# Designing a minibinder for a SnoaL-like protein

The target is a SnoaL-like domain-containing protein from Pseudomonadota.

Target sequence: MSLEQRLARLEALEAIRLLKHCYFNACDLKEVEAIRACFAEGAIVIDYGPLGTFGERDSFVALYQSMACNERVIDLHHGANPEIELTGEDEALGRWALYYFNLDAETGATRQLGGVYQDRYRCIDGAWKIVETVFRAHSVVESVASN

Starting binder sequence: GARVVLPLSGPTEEELEELLEPLDNYPVTYEQGENGEFVVVLSNDGDDDEEFVEAISDLASSDEFRAFFDYLI

Backbone model:
């Protein structure tokens, strides 16, 4: 493998890490168009278990915007421990741990959730995109608001 | 076309059918799962995905939907 090829692989790995970090930050900051831009156009797989399954990005973003993009929902997505494997010139797999915290600003109720993402990425027109993302929770801790 | 699968917890079948009534123009099916939840499949066979996406947004904005759908990730 040439030096140029080794550098290109490292740049791809870093771009994929940035893509997923951008997704989490866009969700927390409610940047709807930034969330949409993380996903490829056309047929994709978003499979979030109890949150639902979506076959293309626009239906997911519409639901997400209605449910989460308001001042009542205070989210924090901490993605960690990425294991990213380049599986082809323009294809990759990723596995990420998630530690998630939510505060309901109206009631004070909280939820902490731990789980794992299993993702597939493609490089499309020079930009890495999520084409498949599967999330499963391993643990959930909830508090109830005081009266 | 577009396809969305949503698990909803808590409605009776009558409440679910009432909630889904505005989506009569789309192929909508549902089945009851092992834990009593309804698994709703919403599809768009037609040409206008923008109209379908708007219908999803309208559904997700209703208080009734929010009572049955726990979104947290």
């Amino acid at each position: 493998m040439s030096l140029e090829q080794r550098l290109a692989r490292l740049e791809a790995l870093e771009a994929i890490r940035l893509l997923k970090h951008c997704y989490f930050n866009a969700c927390d900051l409610k940047e709807v168009e930034a969330i949409r831009a993380c996903f490829a156009e056309g047929a994709i797989v978003i499979d979030y278990g109890p949150l639902g399954t979506f076959g293309e990005r626009d239906s997911f973003v519409a639901l997400y915007q209605s449910m989460a993009c308001n001042e009542r929902v205070i989210d924090l997505h901490h993605g960690a421990n990425p294991e990213i494997e380049l599986t082809g010139e323009d294809e990759a797999l990723g596995r990420w741990a998630l530690y998630y915290f939510n505060l309901d600003a109206e009631t004070g109720a909280t939820r902490q959730l731990g789980g794992v993402y299993q993702d597939r990425y493609r490089c499309i027109d020079g930009a890495w995109k999520i084409v498949e993302t599967v999330f499963r929770a391993h643990s959930v801790v909830e508090s109830v608001a005081s009266n | 076309g577009a396809r969305v699968v949503l698990p909803l917890s808590g409605p009776t079948e009558e409440e679910l059918e009432e909630l889904l009534e505005p989506l009569d123009n789309y192929p909508v099916t549902y089945e009851q799962g092992e834990n009593g939840e309804f698994v709703v499949v919403l599809s768009n066979d037609g040409d206008d995905d923008e109209e379908f996406v708007e219908a999803i947004s309208d559904l997700a904005s209703s208080d009734e939907f929010r009572a049955f759908f726990d979104y947290l990730i």

All structures and changes in binding described here are predictions, not measurements.

## The C-terminal tail and helix 2

Round 1 makes L72→V in the binder's C-terminal tail, and it is expected to enhance affinity. The leucine lies against the target's Y100, N102 and R111, while the valine turns to L51 and L113. A shorter side chain may simply fit this spot more easily. The design with V72 becomes the baseline, the best so far and the parent of the next round.

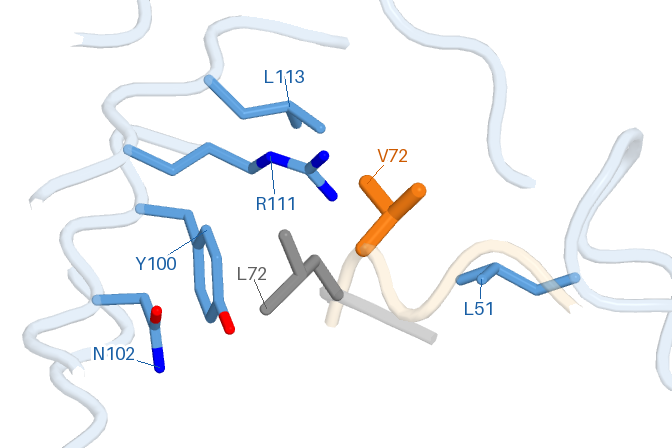
Binder L72→V near target L51, Y100, N102, R111 and L113, with the old side chain in gray, the new one in orange and target residues in blue. Only one of the repeated predictions is pictured each time, with dashes for its possible hydrogen bonds; the discussion ignores those that don't recur across predictions.

Round 2 tries S57→I in helix 2, and affinity is expected to fall sharply. In the baseline, the serine only grazes the target's A62 and S66. With isoleucine, the binder cannot be placed reliably, perhaps because a bulky, branched side chain crowds the two helices. S57 stays.

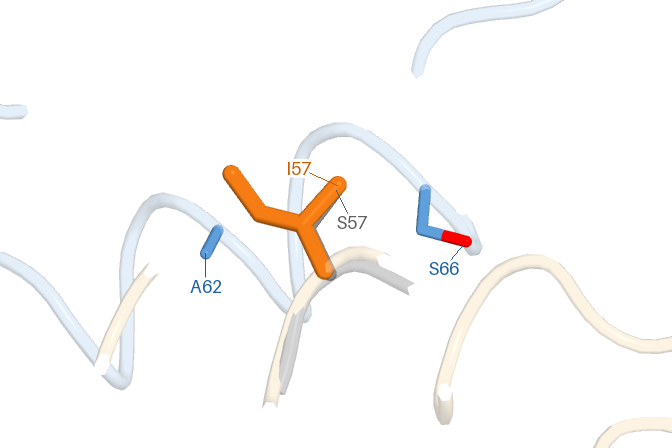
Binder S57→I beside target A62 and S66.

Round 3 pairs I56→V in helix 2 with D70→H in the tail, a combination expected to reduce affinity greatly. Baseline I56 brushes the target's S59, A62 and L63, and D70 forms a salt bridge with the target's R111. The variant has no dependable binding mode and is dropped, though this round cannot say which mutation is responsible.

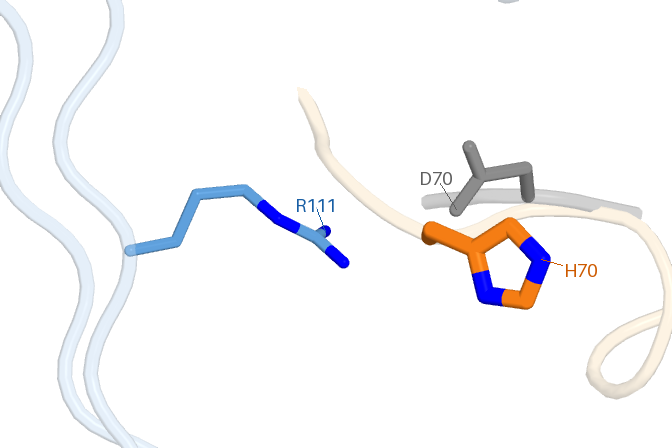
Binder D70→H with target R111.

Round 4 makes D70→H alone, and the expected reduction in affinity is again large. The binder's placement is still uncertain, so this mutation is enough to account for the previous result. Histidine lacks aspartate's negative charge, and losing the salt bridge to the target's R111 is the likely cause.

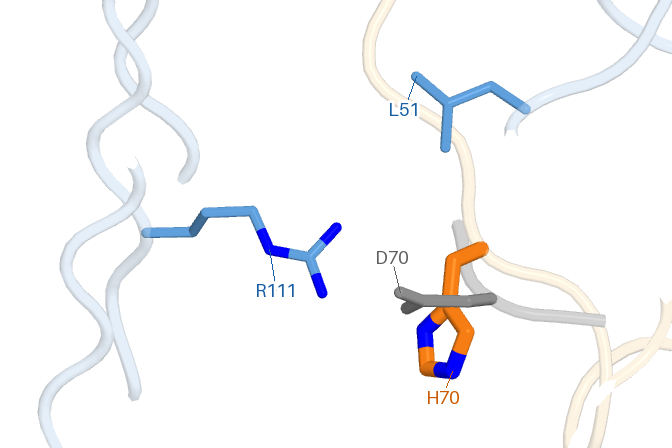
Binder D70→H with target L51 and R111.

## The surface around target L63 and M67

In round 5, F69→A in the tail is expected to reduce affinity steeply. The phenylalanine ring covers the target's L51 and L63, whereas alanine just reaches M67. The binder's Y71 also loses its contact with target A68 and its hydrogen bonds to D75 and R111. The ring seems both to bury hydrophobic surface and to position the tail, and it is kept.

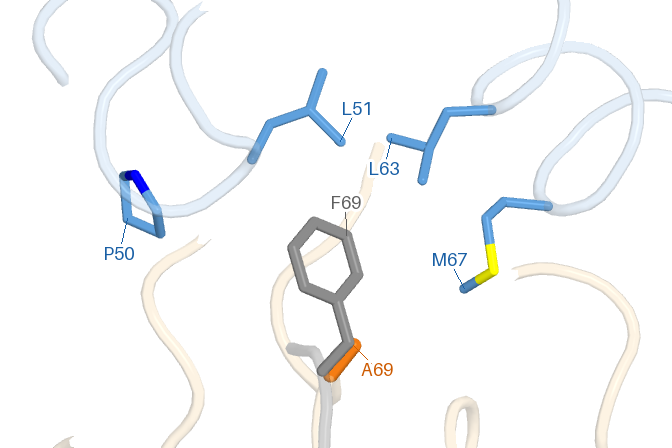
Binder F69→A among target P50, L51, L63 and M67.

Round 6, A60→G in helix 2, is expected to leave affinity about the same. Alanine rests on the target's L63, while glycine only skims L63, S66 and M67. The binder's I56 now meets L63 and its F69 meets M67, but its R66 leaves M67 and its Y71 loses the hydrogen bond to target D75. These shifts may cancel out, and the baseline is unchanged.

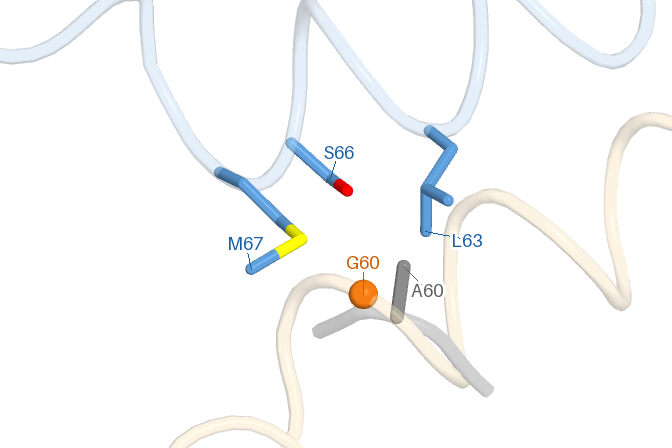
Binder A60→G facing target L63, S66 and M67.

Round 7 combines A60→G with Y71→M in the tail, and the pair is expected to enhance affinity. Tyrosine touches the target's M67, A68 and V73 and makes hydrogen bonds to D75 and R111. Methionine gives up those bonds and settles among the target's F54, F60, L63, Y64 and M67, a hydrophobic pocket well suited to a flexible, nonpolar chain. Since A60→G alone made little difference, the gain probably comes from M71. Both mutations enter the baseline.

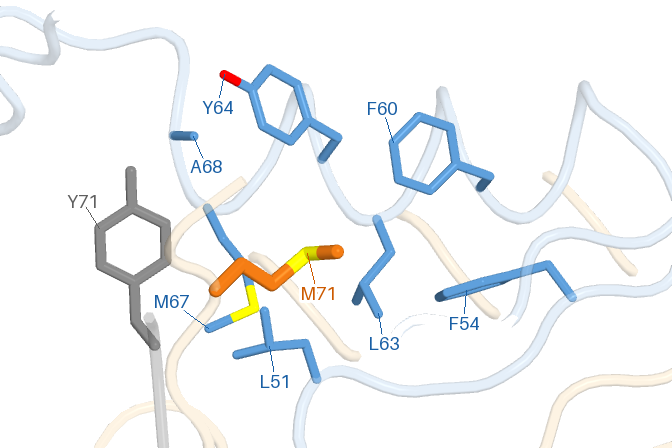
Binder Y71→M among target L51, F54, F60, L63, Y64, M67 and A68.

Round 8 brings L6→R in strand 1 together with D70→E and M71→L. A large drop in affinity is expected, and none is kept. Arginine puts a charge where leucine touched the target's L63, glutamate lengthens the partner of target R111, and leucine puts a branched chain in place of the pocket methionine. Any of these could matter, but the modelled complex is too uncertain to tell.

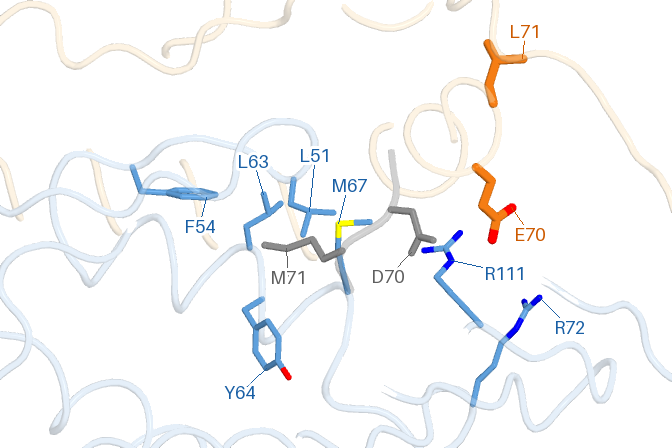
Binder M71→L and D70→E, overlaid on the earlier design's pose, near target F54, L63, Y64, M67 and R111.

## The target's sheet and the helix contacts

Round 9 tries V72→N, which is expected to enhance affinity. By now the valine touches the target's L51, Y100 and R111, with a backbone hydrogen bond to Y100. Asparagine lies against Y100 and N102 and makes a backbone hydrogen bond to R111, while the binder's I73 picks up one to Y100. A compact polar residue plausibly suits these partly polar neighbors and lets the tail's backbone settle. N72 is carried forward.

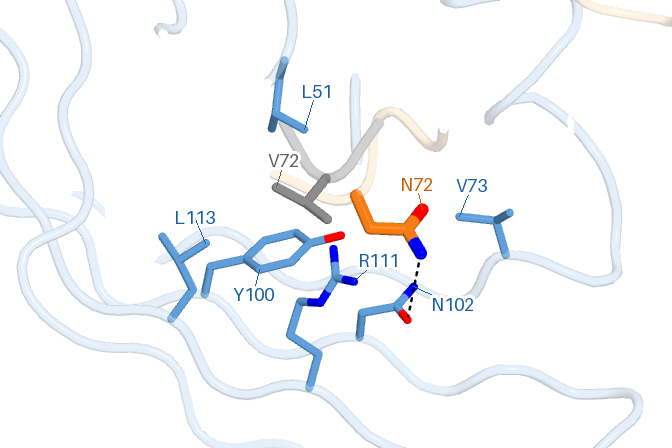
Binder V72→N near target L51, Y100, N102, R111 and L113.

In round 10, G60→T and N72→Q together are expected to reduce affinity substantially. Threonine touches the target's L63 and hydrogen-bonds to S66. The longer glutamine bonds to target R111 but leaves Y100 and N102. Meanwhile, the binder's I56 loses target L63 and its M71 loses F54. The added bulk may disturb the surrounding fit, though neither mutation can be blamed separately. Both are discarded.

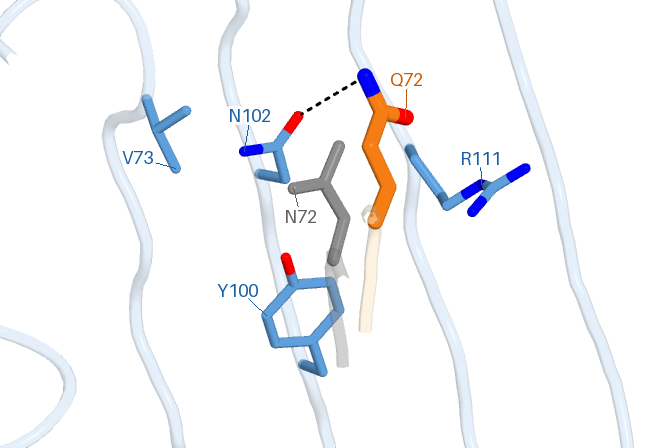
Binder N72→Q near target V73, Y100, N102 and R111.

A large reduction in affinity is expected from round 11's F65→M, in helix 3. Both side chains touch the target's M67, so the direct contact explains little. However, the binder's M71 slips away from target F54 and F60, and N72 loses its backbone bond to R111. The rigid ring may brace the tail, and it stays.

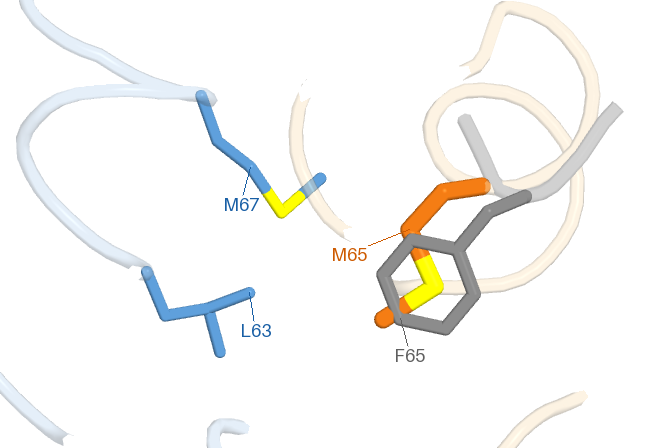
Binder F65→M beside target L63 and M67.

Round 12 makes I56→A in helix 2 and is expected to reduce affinity severely. Isoleucine sits against the target's L63, and with alanine no convincing complex emerges. A methyl group is probably too small to maintain the hydrophobic contact between the helices, so I56 remains.

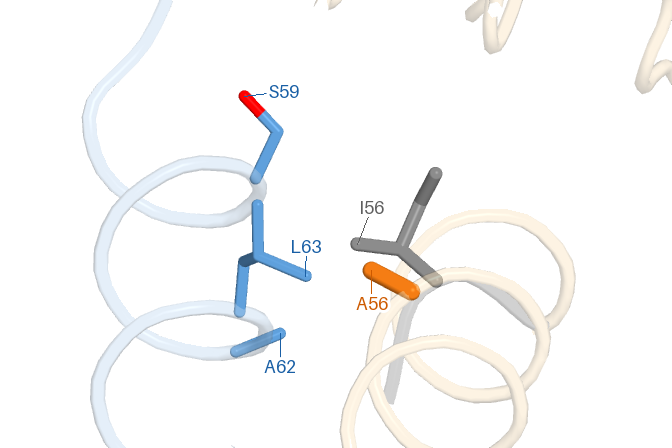
Binder I56→A facing target S59, A62 and L63.

## Strand 1, helix 2 and the tail

Round 13 makes P7→T in strand 1, L23→F in a loop and I73→V at the C-terminus. Together they are expected to enhance affinity. Threonine keeps proline's contact with target P50, and neither residue at position 23 consistently touches the target. Like isoleucine, valine meets the target's L51 and F135 and makes backbone hydrogen bonds to H77 and Y100.

Elsewhere, the binder's V5 gains contact with target T53, N72 loses Y100, and D49 comes near the similarly charged target E56. These contacts do not clearly explain the gain, and no single mutation can take the credit. All three join the baseline.

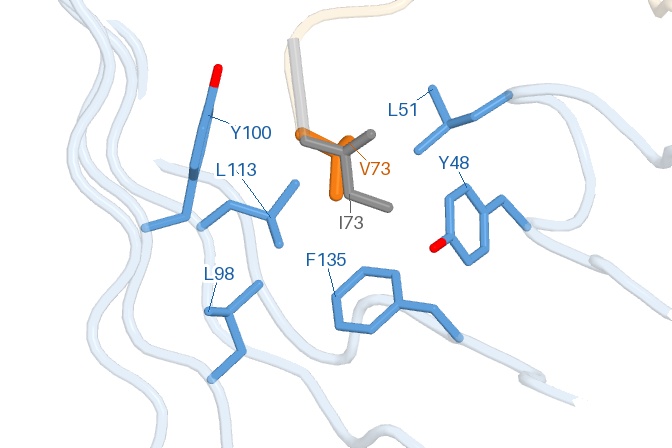
Binder I73→V among target Y48, L51, L98, Y100, L113 and F135.

Round 14 tries L6→F with I56→V, and affinity is expected to decline. Position 6 touches the target only lightly either way, shifting from G52, F54 and L63 to P50 and G52. V56 meets target S59 and A62 as well as L63, but the binder's N72 loses its backbone bond to R111. The cause is unclear, and the pair is set aside.

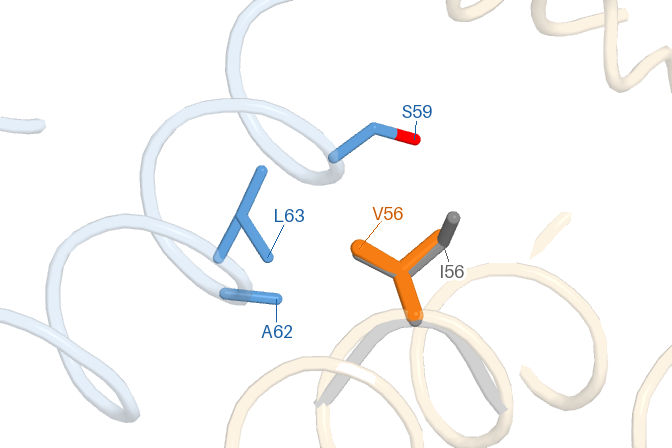
Binder I56→V facing target S59, A62 and L63.

Round 15 combines P11→A in a loop, D58→E in helix 2 and M71→L, and is expected to reduce affinity. Binder positions 11 and 58 have no lasting target contact before or after. L71 keeps the target's L63, Y64 and M67 and adds L51, but misses F54 and F60, while the binder's N72 loses N102 and R111. Leucine may fill the pocket less well than methionine, although it is not tested alone. The baseline holds.

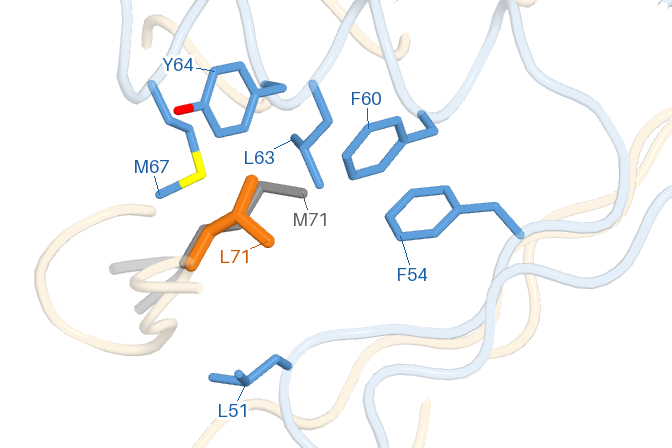
Binder M71→L among target L51, F54, F60, L63, Y64 and M67.

With round 16's F69→D, the expected loss of affinity is large. The ring spans the target's L51, L63 and M67, while aspartate makes only glancing contact with P50, L51 and M67. The binder's N72 again comes away from target N102 and R111. A short, charged side chain is likely a poor cover for this greasy patch, so F69 is retained.

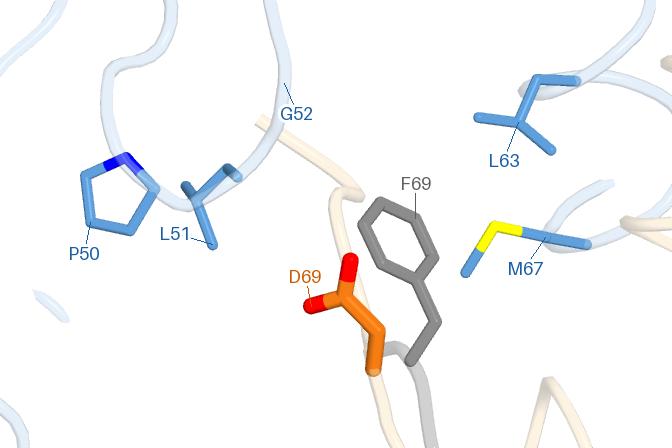
Binder F69→D near target P50, L51, G52, L63 and M67.

Round 17 makes V53→L and G60→D in helix 2, along with D70→W. The set is expected to reduce affinity heavily and is not kept. It enlarges the residue touching target D58, puts a charge near target L63 and M67, and removes the salt bridge to target R111. No trustworthy arrangement is found. The lost salt bridge is a suspect, given round 4, but the other mutations may contribute.

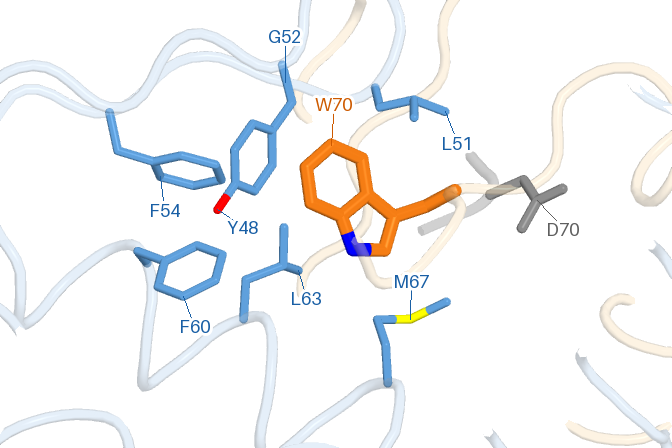
Binder D70→W with target Y48, L51, F54, F60, L63 and M67.

In round 18, V4→T in strand 1 is expected to reduce affinity. Both residues touch the target's F54, but threonine swaps a methyl for a hydroxyl, probably a poorer partner for an aromatic ring. The binder's A2 also loses contact with target E56. V4 stays.

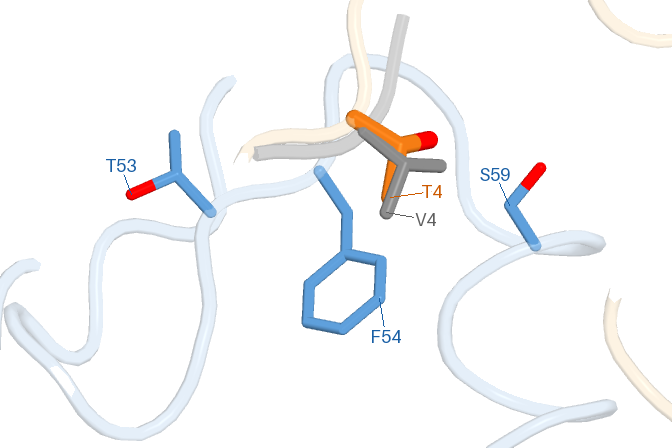
Binder V4→T near target T53, F54 and S59.

Round 19 tries F69→A on the current baseline, where it is expected to reduce affinity sharply. Alanine keeps the target's M67 but loses L51 and L63, and the whole binder shifts. Its R3 and V5 lose their backbone hydrogen bonds to target G55 and T53, and its G1 pairs with G55 instead. This suggests that the ring also helps hold strand 1 in register.

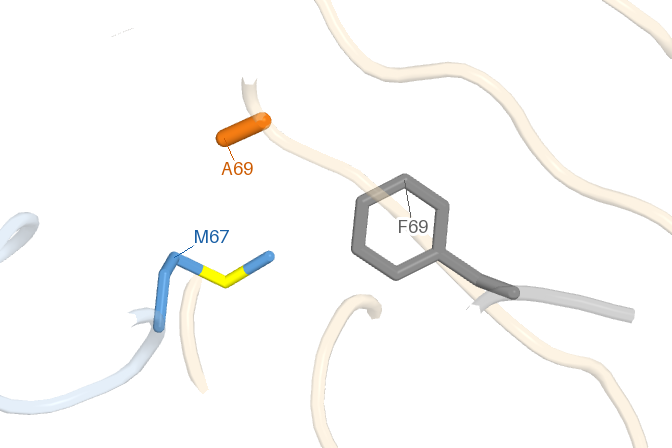
Binder F69→A near target M67, with the old binder overlaid on the new pose.

## The whole interface

The best design comes from round 13. Relative to the start, it carries P7→T, L23→F, A60→G, Y71→M, L72→N and I73→V. It is expected to have much higher affinity than the starting binder, and its interface is predicted with confidence.

Final binder sequence: GARVVLTLSGPTEEELEELLEPFDNYPVTYEQGENGEFVVVLSNDGDDDEEFVEAISDLGSSDEFRAFFDMNV

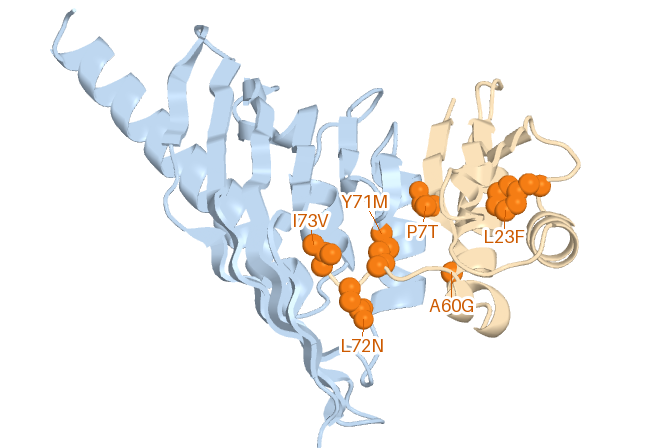
The final complex, with the target in pale blue, the binder in pale orange and the side chains that differ from the start as orange spheres.

Against this target, the predictions favor a binder that covers the hydrophobic surface around L51, F54, L63 and M67. That means aromatic rings at binder positions 65 and 69, a flexible methionine at 71 reaching the target's F54 and F60, and a substantial hydrophobic residue at 56 against L63.

Around that core, they favor aspartate at binder position 70 for the target's R111 and a compact asparagine at 72. A branched nonpolar residue at 73 meets target L51 and F135 while its backbone bonds to H77 and Y100. Strand 1 pairs with the target's T53 and G55, with a nonpolar residue at binder position 4 against F54.

The changes to avoid, by these predictions, are shrinking or charging the binder's F69, replacing the F65 ring, cutting I56 down to alanine, removing the charge at 70, adding bulk at 57 and making position 4 polar. Position 60 tolerates glycine or alanine, while larger residues there appear only in combinations predicted to bind much more weakly.